The target is an IncC-like protein, or possibly one domain of it. Its binding site is a mostly helical surface with adjoining loops.

Target sequence: MKSLHIVNRKGGVGKTTIALHAAWYFAERYRVLFLELDDQRNASSVLQEHAGDLVTSDLLSGPVTIPSLDGPGIRLIAADDDIKKHENAQLIVENLSENVDRAGESYDLCVIDSGPSSSSLNLAPLFFATHALAPIAVHEFSVQGIKTLLRSIIGAKQSYNQDLDFLGLLPNLFVASRPSHQAAMEQIMAEVGTTLLFPGYVSSRQGYEDAVTNREPVWKENKTASRTAGKEIRFVLDKIEQRLWNGADQ

Starting nanobody, numbered sequentially rather than by an antibody scheme: EVQLVESGGGLVQAGGSLRLSCAASGFSFRISRAYWYRQAPGKQRVVVASINGNGRKDYSNSVKGRFTISRDNAKNTVYLQMNSLKPEDTAVYYCARTSIEGFEPIIHWGQGTQVTVSS

Co-folded model of the target and the binder:
């Protein structure tokens, strides 16, 4: 099974929108396990019809059997209030990794949504995931924040999870007509170089917000703006798919 | 306190075999990647083999096909089977393992074991 960790320590980067659309896109063809680590539970409010009886703290506490899917679709493991009671990083990583690995007989992809929680739990998948993607908000990034995130990713990869394929920083909430956003993109490229940037971006678009409200992917909406958003996000997700199954060995 | 203790080093003739062991105490490592490094006289310490918790193995080109890394999680021990030994394999061999504290990786090193391969 592949696992895609959508990681950032900062809120407001649009991480949940990307994670939701990844789950919707891949669930058309794959059995997708959606693991929510964000204690604000933004993704579970959208995906609640896919929830079973298991919650994230169950996976943190010990071995579990996640019920299988009969075909392509989504199973949600929603965050719960008890995740904050887990403080031992080594045990968190071990229990979560073993449960995700066990689910690989029943699922093709695990999408891991970690948000701006008050805990460092959002870093746990760096120690066991197969792939990581880091959305950054173009309008309010900080160079130091990006470097700190990259240090965590590179450190976990080099010292523990060498097989981790870091797909790069994904520019999000981009407004191409704004000179300040263009300048921010140039600064990101200058500071981190092109090898750490994901080859694509996601714009700030109403269609993505409407998709979350309507609980459906943006490409199912019939508005012209939603068709443009759908082409944009599918281009990004297609490149992610190539790295997941058709990319270089990692 | 985490301790790693290497054993199984010694003097061996070229073409011979040795089996190194690395026993961990003070912490149970289940899924972390374990490493064997070596340091030849006057050179930097370099990785020769690694194994992750799922049993996936990686080797440097200089030892691939001759060395085999393995692990026994019940004994908290990692092994390096070294076959077809060459004089250039002469080095101090170190075991390294990583724990996670506060979601920061902490690398633990053993004291090293000497391997000497005579021509």
């Amino acid at each position: 099974m592949k696992s895609l960790h959508i990681v950032n320590r900062k809120g407001g980067v649009g991480k949940t929108t990307i994670a939701l659309h990844a789950a919707w896109y891949f669930a058309e063809r794959y059995r997708v396990l959606f693991l929510e680590l964000d204690d604000q539970r933004n993704a579970s409010s959208v995906l609640q019809e896919h929830a079973g009886d298991l919650v994230t703290s169950d996976l943190l506490s010990g071995p579990v059997t996640i019920p299988s899917l009969d075909g392509p679709g989504i199973r949600l493991i929603a965050a719960d209030d008890d995740i904050k009671k887990h403080e031992n990083a080594q045990l968190i990583v071990e229990n979560l990794s073993e449960n995700v690995d066990r689910a690989g007989e029943s699922y093709d992809l695990c999408v891991i949504d970690s948000g701006p929680s008050s805990s460092s739990l959002n870093l746990a998948p760096l120690f066991f995931a197969t792939h990581a993607l880091a959305p950054i908000a173009v309008h309010e990034f900080s160079v130091q924040g990006i470097k700190t995130l990259l240090r965590s990713i590179i450190g976990a990869k080099q010292s523990y999870n060498q097989d981790l394929d870091f797909l790069g920083l994904l520019p999000n909430l981009f407004v191409a007509s704004r000179p300040s956003h263009q300048a921010a993109m140039e600064q990101i490229m200058a500071e981190v170089g092109t090898t750490l940037l994901f080859p694509g971006y996601v714009s700030s678009r109403q269609g993505y917000e409407d998709a979350v409200t309507n609980r459906e992917p943006v490409w199912k909406e019939n508005k012209t703006a939603s068709r443009t958003a759908g082409k944009e996000i599918r281009f990004v997700l297609d490149k992610i798919e190539q790295r997941l199954w058709n990319g270089a060995d990692q | 306190e985490v301790q790693l203790v290497e054993s199984g080093g010694g003097l061996v003739q070229a073409g011979g075999s040795l089996r190194l062991s690395c026993a961990a105490s003070g912490f149970s490592f289940r899924i972390s990647r374990a490493y064997w490094y070596r340091q030849a006289p006057g050179k930097q310490r370099v990785v020769v083999a690694s194994i992750n918790g799922n049993g996936r193995k990686d080797y440097s080109n200089s030892v691939k096909g001759r060395f085999t890394i393995s692990r026994d999680n019940a004994k908290n021990t990692v092994y390096l089977q070294m076959n077809s030994l060459k004089p250039e394999d002469t080095a101090v061999y170190y075991c390294a393992r990583t724990s996670i504290e506060g979601f920061e990786p902490i690398i633990h090193w053993g004291q090293g074991t000497q391997v000497t391969v005579s021509s």

The target offers a hydrophobic patch (Ala89, Val93, Leu123, Phe127, Tyr160), an acidic strip (Glu94, Glu98, Asp101) and a polar loop (Gln162, Asp163). All structures and outcomes here are computed, not measured. Each variant is compared with the parent sequence, the best design so far.

## Variant 1

What does changing binder Ser28 to Asn do to binding?

Result: Predicted binding weakens greatly. Ser28, in CDR1, only grazes target Glu94. The variant cannot be placed reliably on the target, so contacts offer no explanation.

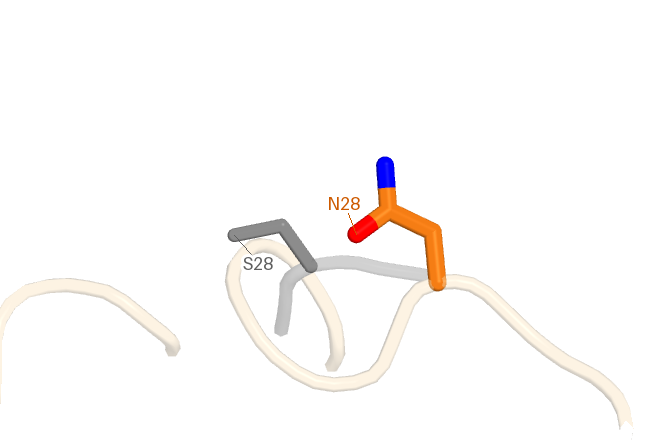
Ser28 to Asn, with the old side chain gray and the new orange; target residues, otherwise blue, are too distant to draw. Throughout, dashed lines are the polar contacts of just the one model drawn; the text follows the consensus of the predictions, so the two can differ.

## Variant 2

Evaluate Arg33 to Ile, Gly53 to Arg and Ile100 to Leu: better binder, worse binder, or equivalent?

Result: A far better predicted binder, and the new parent sequence. In CDR2, Gly53 has no steady contact, whereas Arg53 forms a salt bridge with target Asp101 and a hydrogen bond to the target's Phe128 backbone. In CDR1, Ile33 trades a salt bridge with target Asp163 for packing against target Tyr160. In CDR3, Leu100 stays on the hydrophobic patch and reaches target Ala89. Charge pairing and nonpolar packing may both help, but no change is tested alone.

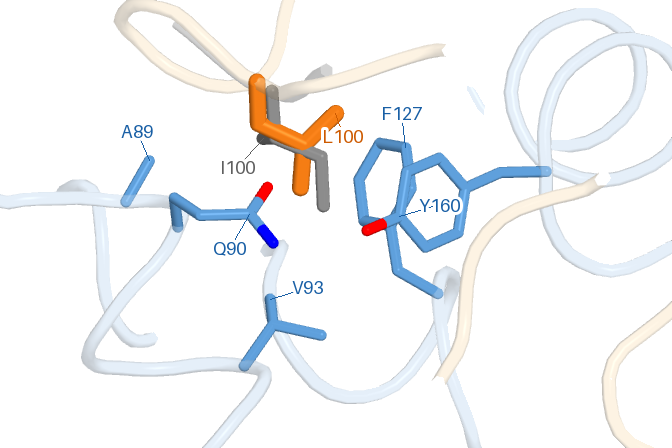
Ile100 to Leu, with target Ala89, Gln90, Val93, Phe127 and Tyr160.

## Variant 3

If we change Ser99 to Gly, should we expect the binder to improve?

Result: Yes, improvement is expected, and this becomes the parent sequence. Either CDR3 residue only brushes target Gln90 and Tyr160, although binder Arg56 gains a hydrogen bond to target Gln162. Glycine's backbone freedom may let the loop settle better.

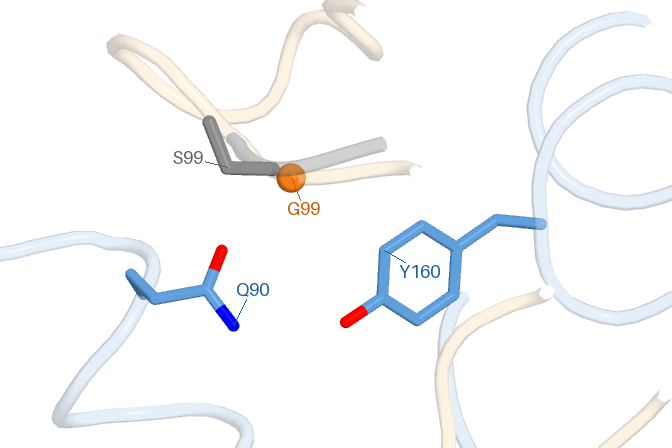
Ser99 to Gly, with target Gln90 and Tyr160.

## Variant 4

What happens to binding with binder Ile31 to Val, Ile33 to Pro, Asp58 to Glu and Pro105 to Val?

Result: It is predicted to weaken sharply. Residue 31 shifts from target Val93, Ser97 and Tyr160 toward the acidic strip, plausibly a poorer home for a nonpolar group. Pro33 loses target Gln162, Val105 loses target Phe127, and residue 58 has no steady contact either way. The blame cannot be apportioned.

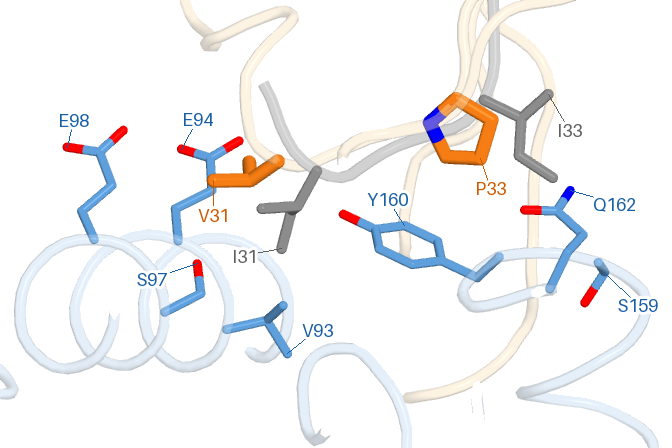
Ile31 to Val and Ile33 to Pro, with target residues including Val93, Glu94, Tyr160 and Gln162.

## Variant 5

Does Pro105 to Trp make a better, worse or equivalent binder?

Result: A far worse one, by prediction. Pro105, in CDR3, rests against target Phe127 and Ser159. Tryptophan keeps only the serine, adding a hydrogen bond to it, while binder Phe103 loses target Val93 and Leu123. The large ring probably disturbs the loop's seating.

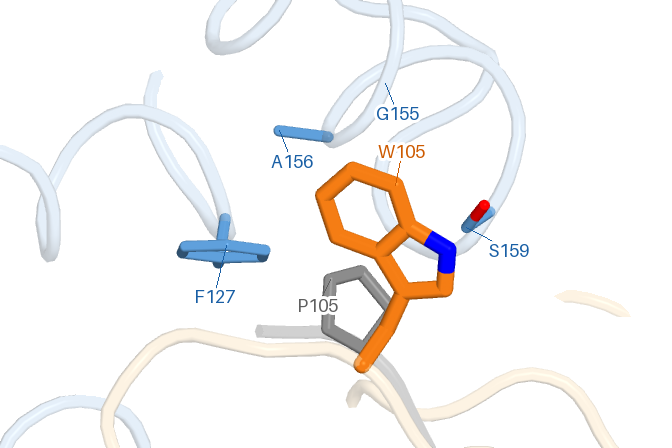
Pro105 to Trp, with target Phe127, Gly155, Ala156 and Ser159.

## Variant 6

Should Arg30 to Tyr, Ile33 to Thr, Arg56 to Thr and Gly99 to Leu improve the binder?

Result: No, expect a decline. Tyr30 hydrogen-bonds to target Asp101, but removing both arginines forfeits salt bridges to target Glu98, Asp101 and Asp163. Thr33 exchanges packing for a hydrogen bond to target Gln162, and Leu99 meets target Gln90. Lost charge pairing is one possible cause among several.

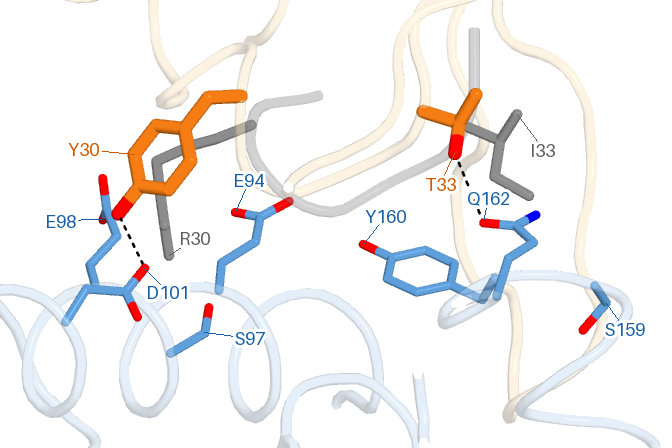
Arg30 to Tyr and Ile33 to Thr, with target residues including Glu98, Asp101, Tyr160 and Gln162.

## Variant 7

How does binding respond to binder Ser32 to Asp, Gly99 to Val, Gly102 to Leu and Pro105 to Ala?

Result: Modelled binding is much weaker. Ser32 lies against target Tyr160; Asp32 hydrogen-bonds to target Gln90 and Tyr160 but may be repelled by nearby target Glu94. Val99 meets target Gln90, Leu102 finds no steady partner, and Ala105 gives up most of proline's packing. Any of these could contribute.

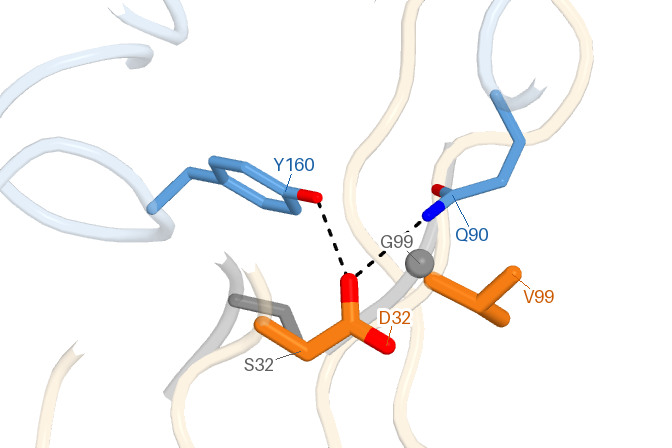
Ser32 to Asp and Gly99 to Val, with target Gln90 and Tyr160.

## Variant 8

Evaluate Asn52 to Leu: is the binder better, worse or equivalent?

Result: Predicted to be far worse. Asn52, in CDR2, hydrogen-bonds to target Gln162 and Asp163. Leucine's side chain can form neither bond and merely leans on the glutamine, to which binder Arg56 also loses its bond. This loop appears to need a polar partner.

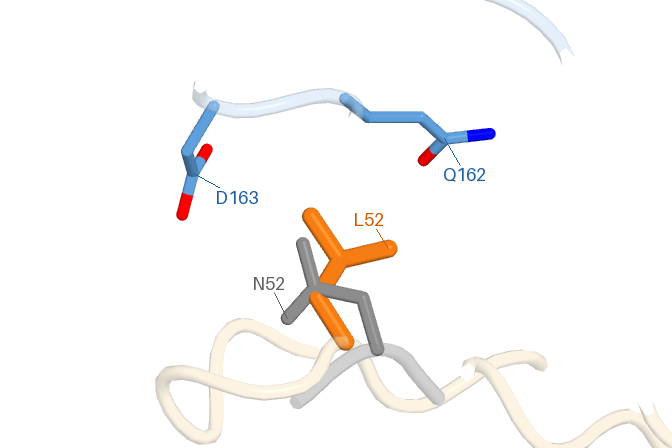
Asn52 to Leu, with target Gln162 and Asp163.

## Variant 9

Would changing Gly99 to Ala improve the binder?

Result: No, a decline is expected. Both residues scarcely reach target Gln90 and Tyr160, so contacts do not explain it. Since serine also trails glycine, backbone shape may be what matters.

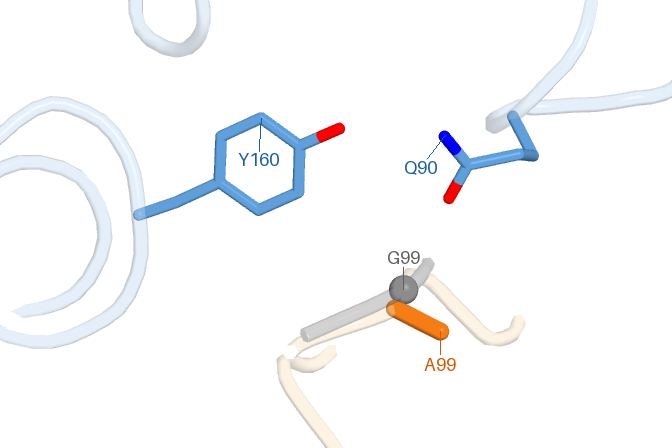
Gly99 to Ala, with target Gln90 and Tyr160.

## Variant 10

What does changing binder Ser28 to Ile do to binding?

Result: Computed binding falls steeply. Isoleucine keeps the backbone hydrogen bond that Ser28 now makes to target Glu94 and adds packing there. However, binder Arg53 loses its bond to target Phe128, and binder Leu100 loses target Ala89. As with asparagine, extra bulk may unsettle the pose.

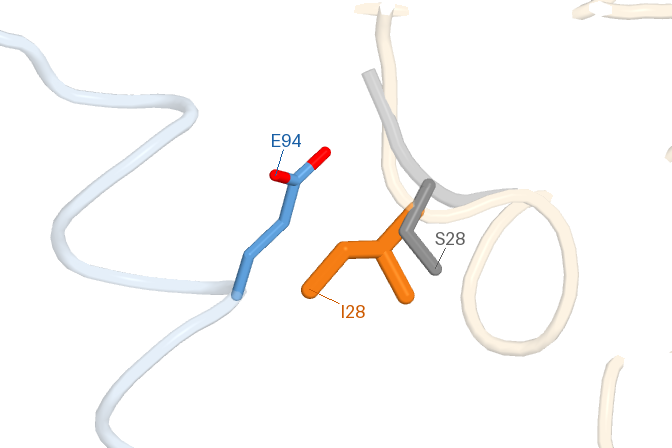
Ser28 to Ile, with target Glu94.

## Variant 11

Consider Pro105 to Lys: better binder, worse binder, or equivalent?

Result: A far worse predicted binder. Lysine keeps target Ser159 but not Phe127, and binder Ser32, Leu100 and Phe103 each lose some packing, although binder Arg97 gains a salt bridge to target Glu94. A long, charged side chain seems ill suited beside the hydrophobic patch.

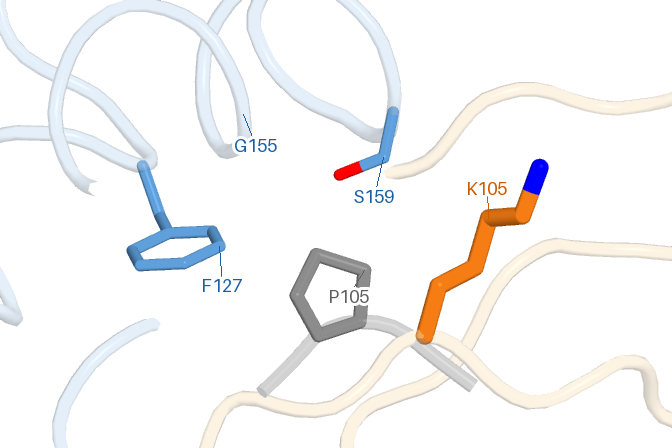
Pro105 to Lys, with target Phe127, Gly155 and Ser159.

## Variant 12

If we change Arg56 to Asn, should the binder improve?

Result: No, expect no meaningful difference, and the parent sequence stays. Arginine's salt bridge to target Asp163 and bond to target Gln162 give way to a hydrogen bond with the aspartate, which apparently suffices.

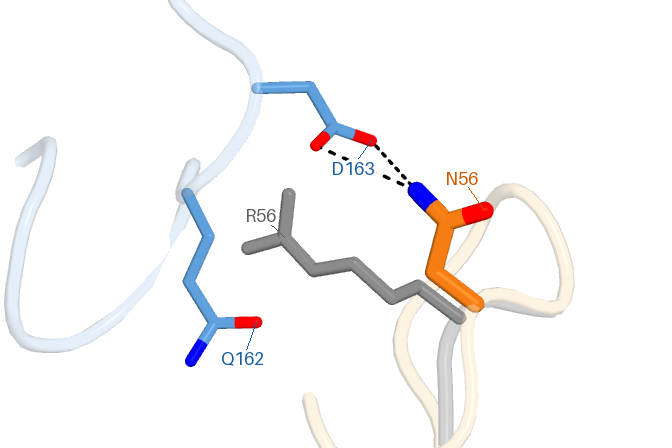
Arg56 to Asn, with target Gln162 and Asp163.

## Variant 13

What do binder Ser28 to Asn, Ile31 to Val and Pro105 to Val do to binding?

Result: They greatly weaken predicted binding. Asn28 adds packing against target Glu94, Val31 leaves target Val93 and Tyr160 for the acidic strip, and Val105 loses target Phe127. Asn28 is a suspect, given its earlier showing alone, but the effects cannot be separated.

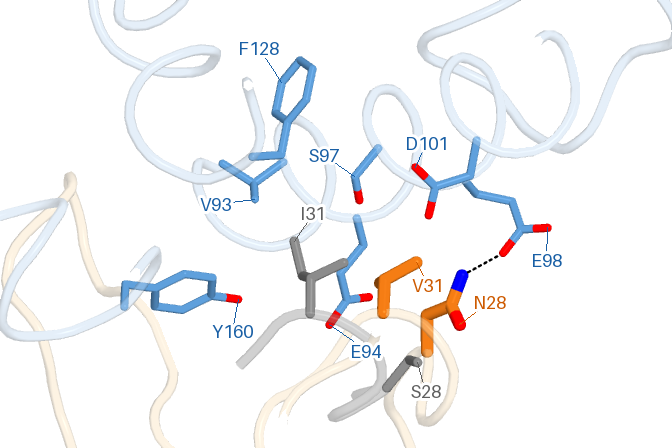
Ile31 to Val and Ser28 to Asn, with target residues including Val93, Glu94, Glu98 and Tyr160.

## Variant 14

Evaluate Ala34 to Gly, Gly55 to Glu, Pro105 to Val and Ile107 to Leu: better, worse or equivalent binder?

Result: A better predicted binder, with all four changes carried forward. Binder residues 34, 55 and 107 make no steady target contact before or after. Val105 keeps target Ser159 and exchanges target Phe127 for Tyr160, while binder Phe103 loses target Ile92 and Val93. These contacts do not clearly explain the gain. Val105 also appears in two losing variants, so it seems tolerated here rather than necessarily helpful.

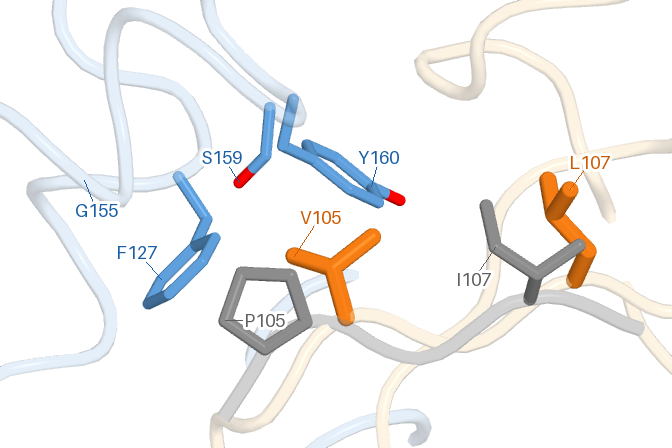
Pro105 to Val and Ile107 to Leu, with target Phe127, Gly155, Ser159 and Tyr160.

## What the predictions favor

The best design combines variants 2, 3 and 14. Its interface is modelled with confidence, and it is predicted to bind far better than the start.

Final sequence: EVQLVESGGGLVQAGGSLRLSCAASGFSFRISIGYWYRQAPGKQRVVVASINRNERKDYSNSVKGRFTISRDNAKNTVYLQMNSLKPEDTAVYYCARTGLEGFEVILHWGQGTQVTVSS

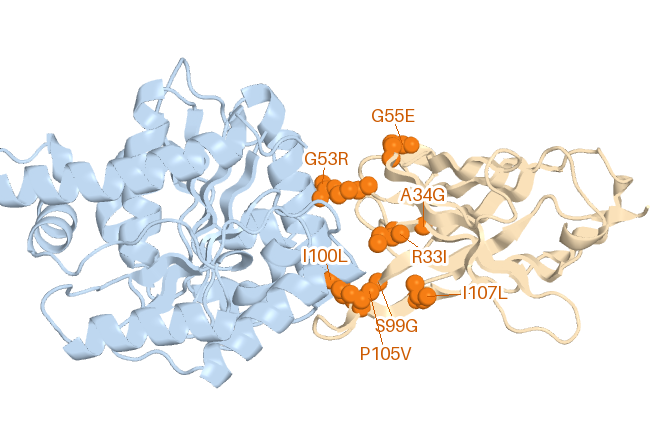
The final complex, with the target pale blue, the binder pale orange and side chains that differ from the start as orange spheres.

The predictions favor nonpolar binder residues on and around the hydrophobic patch: Ile31, Ile33, Leu100 and Phe103, with a compact proline or valine at 105. The favored designs meet the acidic strip with positive Arg30 and Arg53, though neither is tested alone. Target Gln162 and Asp163 call for hydrogen-bonding partners, namely binder Asn52 and either arginine or asparagine at 56.

The predictions also favor keeping binder Ser28 and Gly99 small. They argue against bulk at those positions, leucine at 52, tryptophan or lysine at 105 and, less certainly, negative charge near target Glu94.